The target is bacterial pyridoxine/pyridoxamine 5'-phosphate oxidase, an enzyme that makes the active form of vitamin B6. The binding site spans several helices, neighboring strands and their surrounding loops, and the binder is a helical miniprotein of 78 residues.

Target sequence: MEKITQTNPFKAFAQWLDEAKEAEPDNHNAMTLASINAAGRPSARIVLLKEWDEAGFVFYTNLASRKARDLAASNAVALLFHWKSLERQIRIEGFASPVSDAQADRYFAGRPRASQIGAWASKQSAPMPGGRDEFQAAIEHYEQKFAGGPVPRPPFWSGFRLKPDLFEFWQEEPFRLHHRVIFKPHARGERAPDDWERTILYP

Starting binder sequence: SMEELIEKAMEGLSPSQQEQLMSLLEALDEAGDADSQMAAALVIRILAKGGKAEAKEALAEYSDDIELFNKYLGLFSN

Predicted complex (target, then binder):
Amino acid sequence: MEKITQTNPFKAFAQWLDEAKEAEPDNHNAMTLASINAAGRPSARIVLLKEWDEAGFVFYTNLASRKARDLAASNAVALLFHWKSLERQIRIEGFASPVSDAQADRYFAGRPRASQIGAWASKQSAPMPGGRDEFQAAIEHYEQKFAGGPVPRPPFWSGFRLKPDLFEFWQEEPFRLHHRVIFKPHARGERAPDDWERTILYP
Amino acid sequence: SMEELIEKAMEGLSPSQQEQLMSLLEALDEAGDADSQMAAALVIRILAKGGKAEAKEALAEYSDDIELFNKYLGLFSN
Repeated sequence: MEKITQTNPFKAFAQWLDEAKEAEPDNHNAMTLASINAAGRPSARIVLLKEWDEAGFVFYTNLASRKARDLAASNAVALLFHWKSLERQIRIEGFASPVSDAQADRYFAGRPRASQIGAWASKQSAPMPGGRDEFQAAIEHYEQKFAGGPVPRPPFWSGFRLKPDLFEFWQEEPFRLHHRVIFKPHARGERAPDDWERTILYP
Repeated sequence: SMEELIEKAMEGLSPSQQEQLMSLLEALDEAGDADSQMAAALVIRILAKGGKAEAKEALAEYSDDIELFNKYLGLFSN
């Protein structure tokens, strides 16, 4: 069992993500997003990590979705990565904010065309009693509308960046001797971006 | 037609994956909400073009159901 020795949680995250990519290539970037609605009730779902750096963790969604409506009401969020084959979890807490239009446009332009069309077809805001056939008709409509040219990003599709203020790295151990390492920003005098307080929690 | 798209989606799948696709579609139909219907439509259309990774992304993007995502992850495997 290898302990986290890094003092920078982003470097520790990068190492664990790389190991997860080798162990779970189809699922390594899947993360649970926990959010809070206007009434203070939590909800959670899977989103896929798209981009990250020391400024935060990015995912994209329809802005009319329940997750996006929650973020409009409260930007306090949590992320959880769970890699069962490695018996590892990473919990990240912080605050979400919208990405810039320029960043969303660049990311959208690189998406496969089927996904770009799907984003437009997801404009539906009312119940659709026709089910899948009605959504297929919407997809066909936008395929025809944008035929022969690039698909622009719809204004109701964009991304959020979670700026972290807590990391917890969790590793299951045969002897219950470890393994939670917590990183928090120092309470005062944050002078350097890599100046995190590291705490080891034992079972 | 929807039946034709489903048949095309099945062509790229193993027999086990074909069974998983039908089970996923049944679960999304039973949910009945707009997000589930969009997820189903996109998954079928993307799989019909052979895009397993993109179909997985569509399921995650439009369905909030953690159990469905985890249960059907194997459908999207190479």

The structures and binding effects described here may be plausible, but all are computed and none is measured. Each candidate carries mutations in the working design, the best binder so far, which at first is the starting sequence.

## Candidate 1: A60W

Binder Ala60, in helix 4, rests against target Leu48. Is binding to the target enhanced by the A60W variant?

No, predicted binding is diminished, and Ala60 stays. The candidate cannot be placed reliably on the target, so its contacts are unknown. Tryptophan is probably too large for the space alanine fills.

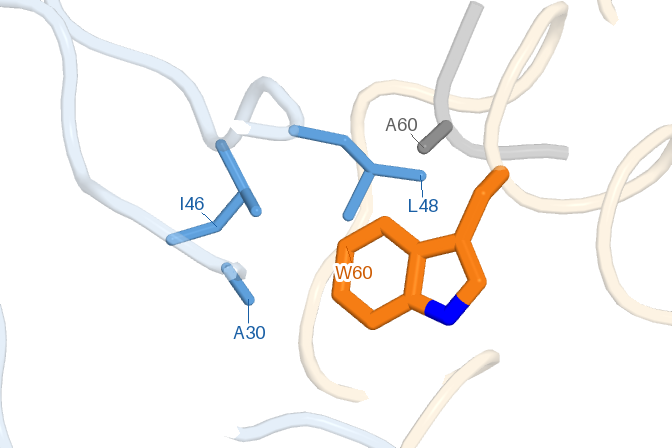
A60W near target Ala30, Ile46 and Leu48, with the old side chain gray, the new one orange and target residues blue. Only one of the repeated predictions is pictured each time, with dashes for its possible hydrogen bonds; the text counts only contacts that most of the models share.

## Candidate 2: A40I

Binder Ala40, in helix 3, touches target Arg132. What does A40I do to the strength of the complex?

It is predicted to weaken it, so Ala40 remains. No dependable bound structure emerges, but a branched isoleucine may crowd the target arginine.

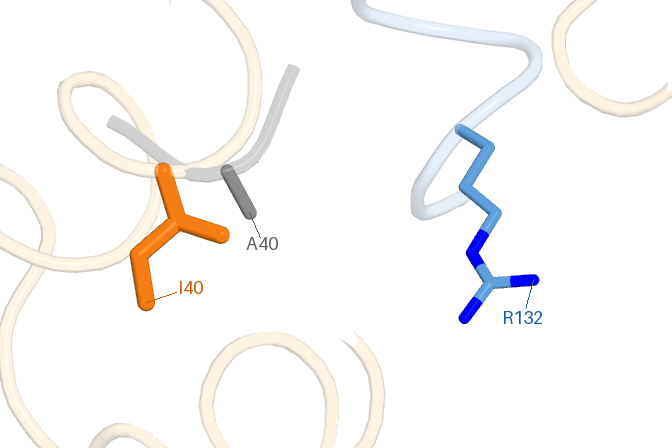
A40I beside target Arg132.

## Candidate 3: K56Y+I66F

Binder Lys56, in helix 4, hydrogen-bonds to the backbone of target Asp26. Binder Ile66, in helix 5, lies against target Ala44, Arg45 and Ile46. Is K56Y+I66F an upgrade?

No, it is a large predicted downgrade and is dropped. How it would sit on the target is uncertain. Either aromatic ring could fit poorly, and the effects cannot be separated.

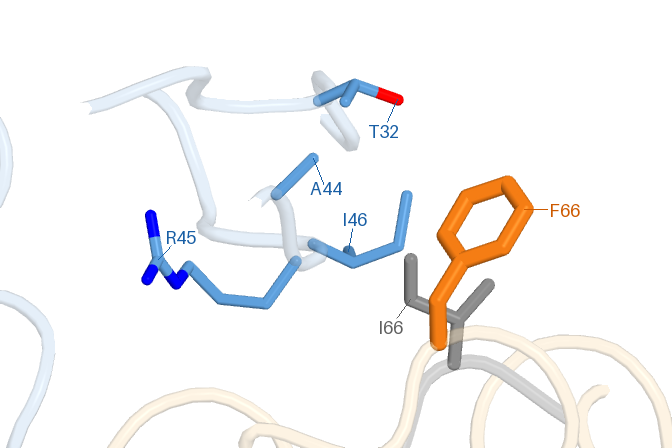
I66F with target Thr32, Ala44, Arg45 and Ile46.

## Candidate 4: L42V+K56L

Binder Leu42, in helix 3, covers target Gly118, while binder Lys56 bonds to the target's Asp26 backbone. Does L42V+K56L enhance binding?

No, computed binding is greatly diminished, and neither mutation is kept. Without a trustworthy structure, only chemistry offers clues: valine may be too short to reach the glycine, and a leucine side chain cannot donate lysine's hydrogen bond.

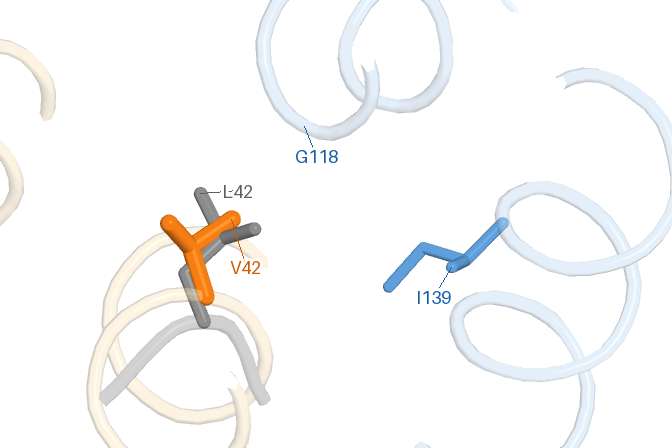
L42V near target Gly118 and Ile139.

## Candidate 5: K56S

Here binder Lys56, the partner of the target's Asp26 backbone, changes alone. What does K56S do to the strength of the complex?

It weakens it in the prediction, and the working design stands. The new contacts are unresolved, but the loss belongs to this position. Since the tyrosine and leucine candidates also lose ground, a long, positively charged hydrogen-bond donor seems to suit this target loop.

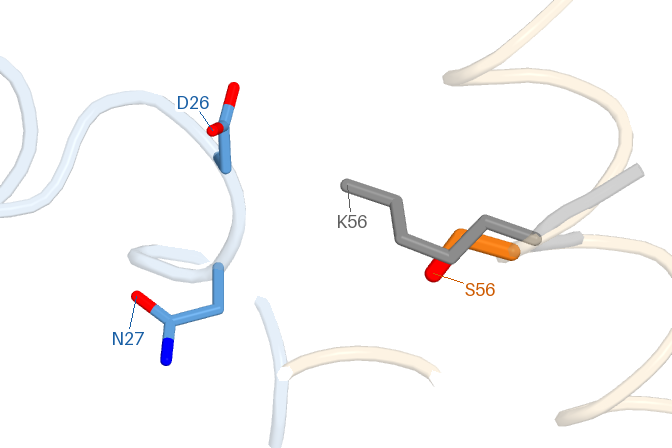
K56S beside target Asp26 and Asn27.

## Candidate 6: M2Y+Q37L

Binder Met2, in helix 1, touches target Arg132, and binder Gln37, in helix 3, meets target Gly131 and Phe135. Is M2Y+Q37L an upgrade?

No, it is more of a predicted sidegrade and is not adopted. Both new side chains keep the old partners. Binder Ala34 gains contact with target Phe135 while binder Ile44 loses target Arg132, so the packing may simply be redistributed.

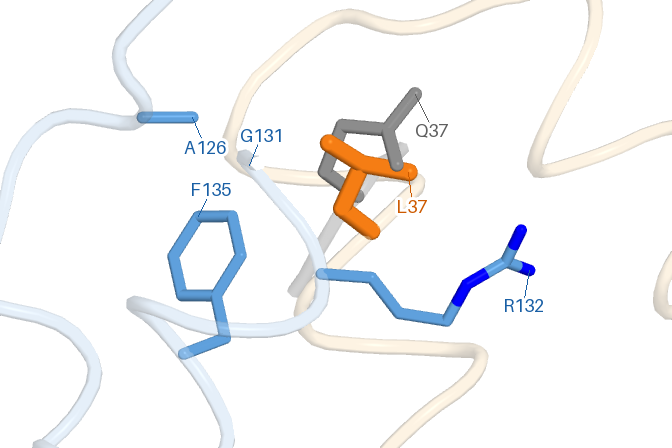
Q37L among target Ala126, Gly131, Arg132 and Phe135.

## Candidate 7: Q37I+S77T

Binder Gln37 lies against target Gly131 and Phe135, and binder Ser77, in the terminal loop, hydrogen-bonds to target Asp26. Is binding enhanced by Q37I+S77T?

No, it is expected to diminish, and both mutations are discarded. The bound arrangement is unclear. Each mutation adds a branch next to the backbone, which could disturb the fit at either position.

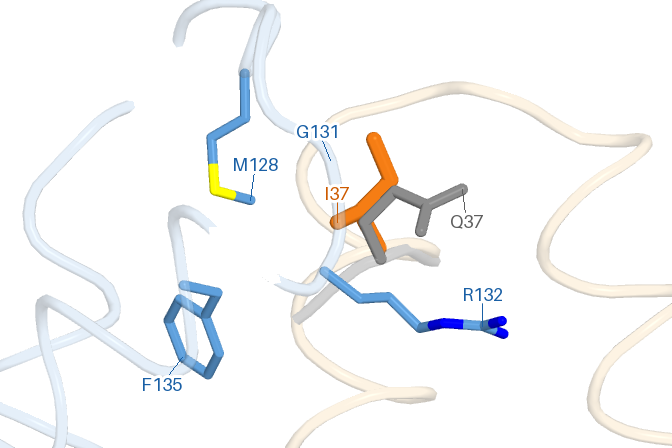
Q37I near target Met128, Gly131, Arg132 and Phe135.

## Candidate 8: K49Q+E54D

Binder Lys49, in helix 3, has no lasting contact with the target, and binder Glu54, in helix 4, touches target Pro112. What does K49Q+E54D do to the strength of the complex?

It strengthens the modelled complex, and both mutations enter the working design. Gln49 grazes target Ala114, Asp54 stays against Pro112, and binder Ala34 picks up target Phe135. A shorter acid or the removal of a positive charge may help, but these modest contact changes do not settle the cause.

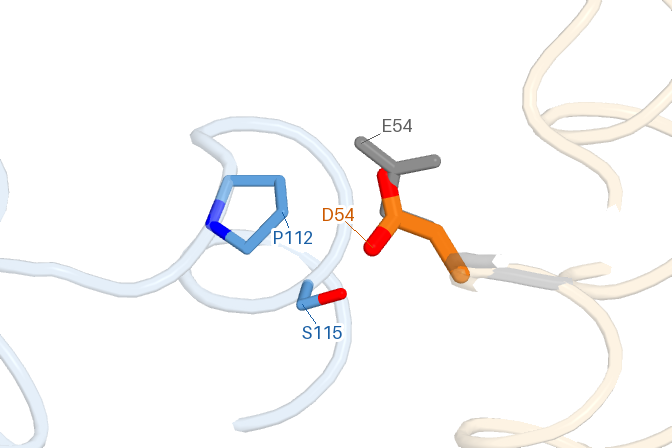
E54D with target Pro112 and Ser115.

## Candidate 9: M2E+I46L

Binder Met2 now touches target Arg132 and Gln136. Binder Ile46, in helix 3, only brushes target Ala114 and Ser115. Is M2E+I46L an upgrade?

Yes, it is a predicted upgrade, and both mutations carry forward. Glu2 forms a salt bridge with target Arg132, though it also lies near the like charge of target Asp133. Leu46 settles against Ala114, and binder Arg45 gains packing with target Gln136 and a salt bridge to target Glu140. Charge pairing and closer packing could both contribute.

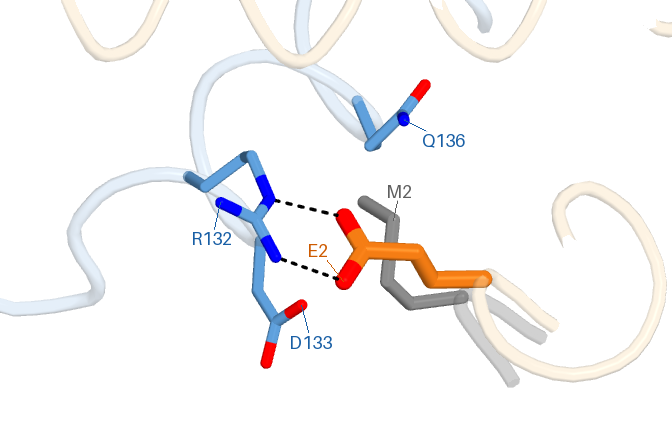
M2E beside target Arg132, Asp133 and Gln136.

## Candidate 10: A34P+Q37E

Binder Ala34 and Gln37, both in helix 3, meet target Phe135, and Gln37 also meets target Gly131. Does A34P+Q37E enhance binding?

No, predicted binding is diminished, and the pair is set aside. Pro34 adds contact with target Ser125 and Glu37 with target Arg132, while binder Arg45 loses its packing against target Gln136. Proline may strain the helix, or a charge beside the phenylalanine ring may be costly to bury.

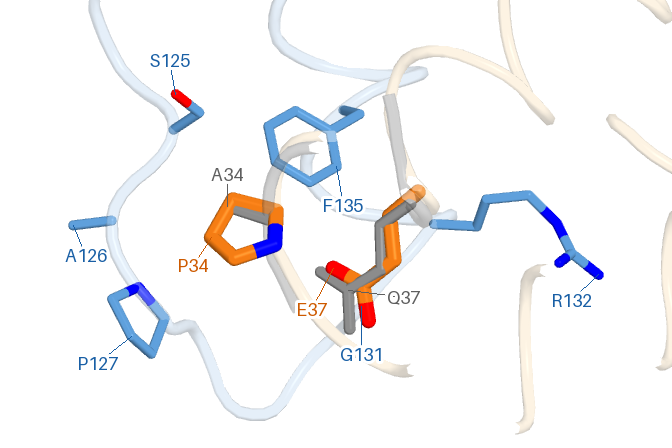
A34P+Q37E near target Ser125, Gly131, Arg132 and Phe135.

## Candidate 11: E2A+A34K

Binder Glu2 pairs with target Arg132 close to target Asp133, and binder Ala34 touches target Phe135. What does E2A+A34K do to the strength of the complex?

Nothing notable is predicted, so the working design holds. Lys34 keeps Phe135 and hydrogen-bonds to the backbone of target Ser122 and Gln124, and binder Met38 gains target Gly118 and Ile139. However, Ala2 merely skims Asp133, and the salt bridges from binder positions 2 and 45 to target Arg132 and Glu140, respectively, disappear. Gains and losses plausibly cancel.

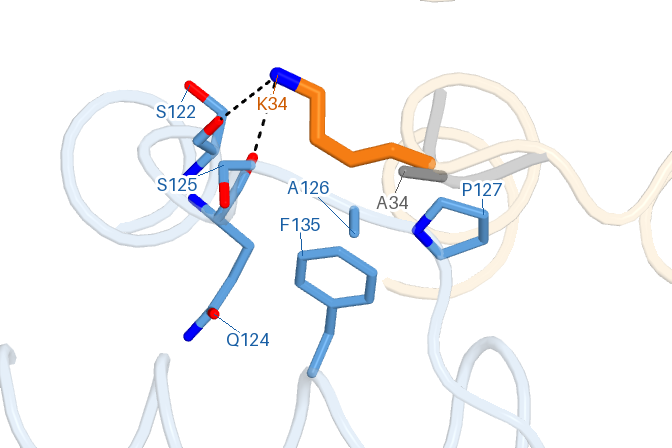
A34K with target Ser122, Gln124, Ser125 and Phe135.

## Candidate 12: G51L

Binder Gly51 sits in the loop between helices 3 and 4 and makes no persistent target contact. Is G51L an upgrade?

Yes, it is a computed upgrade and joins the working design. Leu51 reaches target Pro112. This mutation acts alone, so it earns the credit, probably because leucine supplies a nonpolar surface for the proline ring where glycine has no side chain to offer.

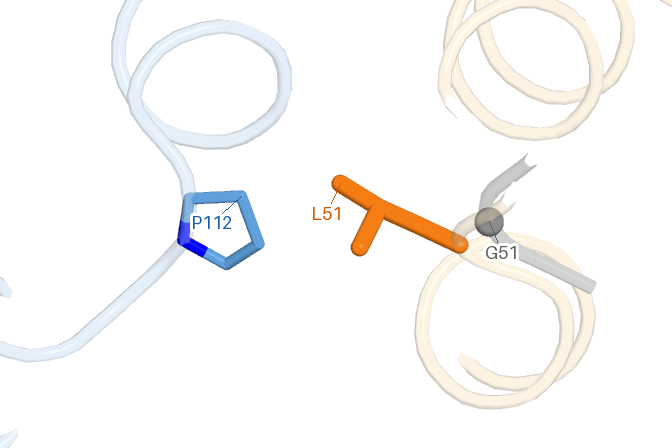
G51L beside target Pro112.

## Candidate 13: D54N+L73E

Binder Asp54 touches target Pro112, and binder Leu73, in helix 5, leans on target Asn27. Is binding enhanced by D54N+L73E?

No, modelled binding is diminished, and neither mutation stays. Both contacts survive, and Glu73 even adds a hydrogen bond to Asn27, so the contacts do not explain the result. Losing the charge at position 54, or adding one near target Asp26, might be responsible.

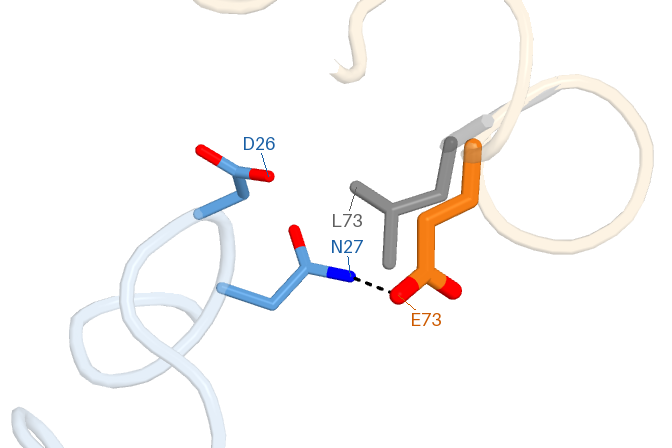
L73E near target Asp26 and Asn27.

## Candidate 14: A41K+D64Y

Binder Ala41, in helix 3, lightly contacts target Arg132, Phe135, Gln136 and Ile139. Binder Asp64, in a loop, touches target Arg45 and forms a salt bridge with target Lys67. What does A41K+D64Y do to the strength of the complex?

It is predicted to weaken it sharply, and the pair is rejected. Tyr64 has no stable partner, while Lys41 lies against Ile139. Binder Leu46 gains target Pro112, but binder Ala40 and Phe69 lose target Arg132 and Ala30, respectively. The missing salt bridge, a lysine forced into a tight space, or both may be to blame.

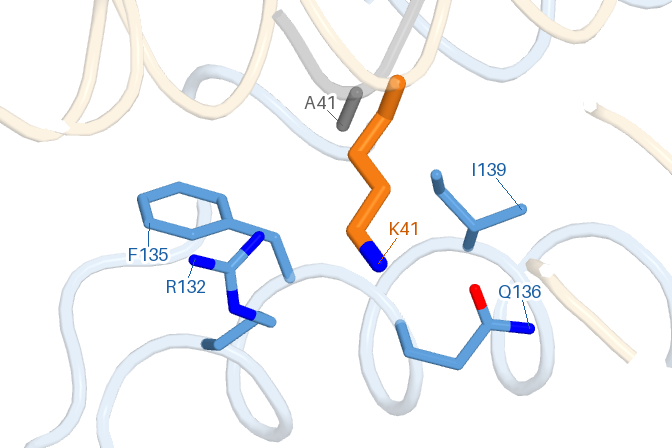
A41K among target Arg132, Phe135, Gln136 and Ile139.

## Candidate 15: V43I+K56R

Binder Val43, in helix 3, makes no consistent target contact, and binder Lys56 bonds to the target's Asp26 backbone. Is V43I+K56R an upgrade?

Yes, it is a predicted upgrade and becomes the working design. Arg56 keeps the backbone bond and adds hydrogen bonds to target Asn27 and Asn29. Binder Glu2 also bonds to target Gln136, and binder Met38 gains target Gly118 and Ile139. Arginine's broad array of donors is a likely reason, although Ile43, still away from the target, may help within the binder.

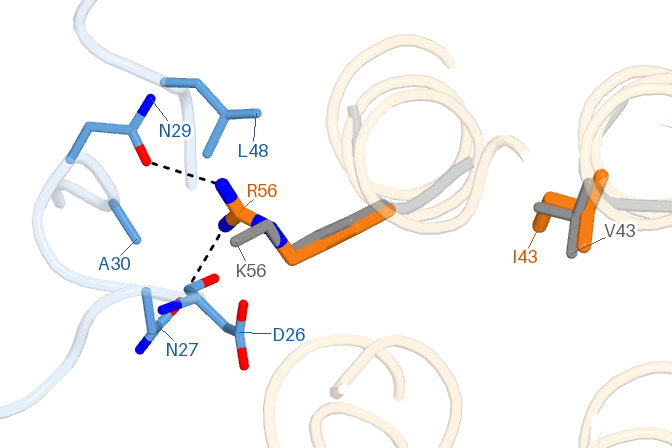
V43I+K56R with target Asp26, Asn27, Asn29, Ala30 and Leu48.

## Candidate 16: S77N

Binder Ser77 hydrogen-bonds to target Asp26. Does S77N enhance binding?

No, predicted binding is essentially unaltered, and Ser77 stays. Asn77 touches Asp26 without the hydrogen bond, suggesting that this bond near the chain's end adds little or that packing makes up for it.

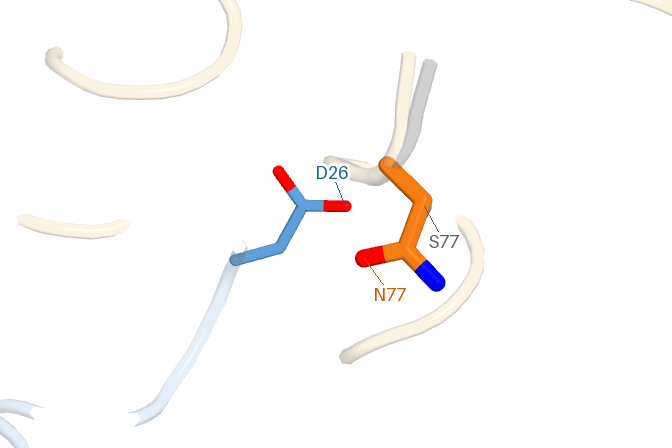
S77N beside target Asp26.

## What this target wants from a binder

The best design is candidate 15, which carries M2E+V43I+I46L+K49Q+G51L+E54D+K56R and is predicted to bind far better than the start.

Final binder sequence: SEEELIEKAMEGLSPSQQEQLMSLLEALDEAGDADSQMAAALIIRLLAQGLKADAREALAEYSDDIELFNKYLGLFSN

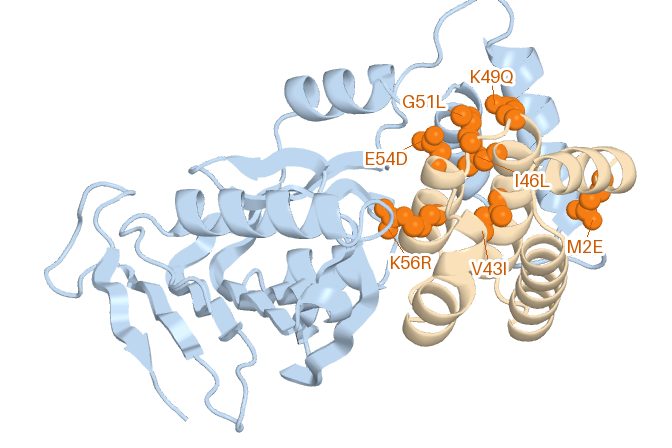
The final complex, with the target pale blue, the binder pale orange and side chains that differ from the start as orange spheres.

Along the target's helices, the predictions favor a closely fitted binder helix 3. Binder Met38 and Leu42 provide nonpolar packing around target Gly118, with Met38 extending to target Phe135 and Ile139, while binder positions 40 and 41 stay small. Complementary charges flank this patch: binder Glu2 and Asp29 pair with target Arg132, and binder Arg45 with target Glu140 and Glu143. Near target Pro112 and Ala114, the favored binder has leucines at 46 and 51, with Gln49 and Asp54, though only Leu51's benefit is isolated.

Across the target's strands and loops, the predictions favor a long, positive donor at binder position 56, with arginine in the best design, facing target Asp26, Asn27 and Asn29. A small binder Ala60 and nonpolar Ile66 and Phe69 cover target Ile46 and Leu48. Binder acids Glu57, Glu61 and Asp64 meet target Lys50, Arg111 and Lys67, respectively.

The clearest things to avoid, by these predictions, are bulk at binder positions 40 and 60 and a short, neutral residue at 56. Paired mutations give less certain warnings against lysine at 41, valine at 42, aromatic rings at 64 or 66, proline at 34 and glutamate at 37 or 73. An added contact alone does not ensure better predicted binding.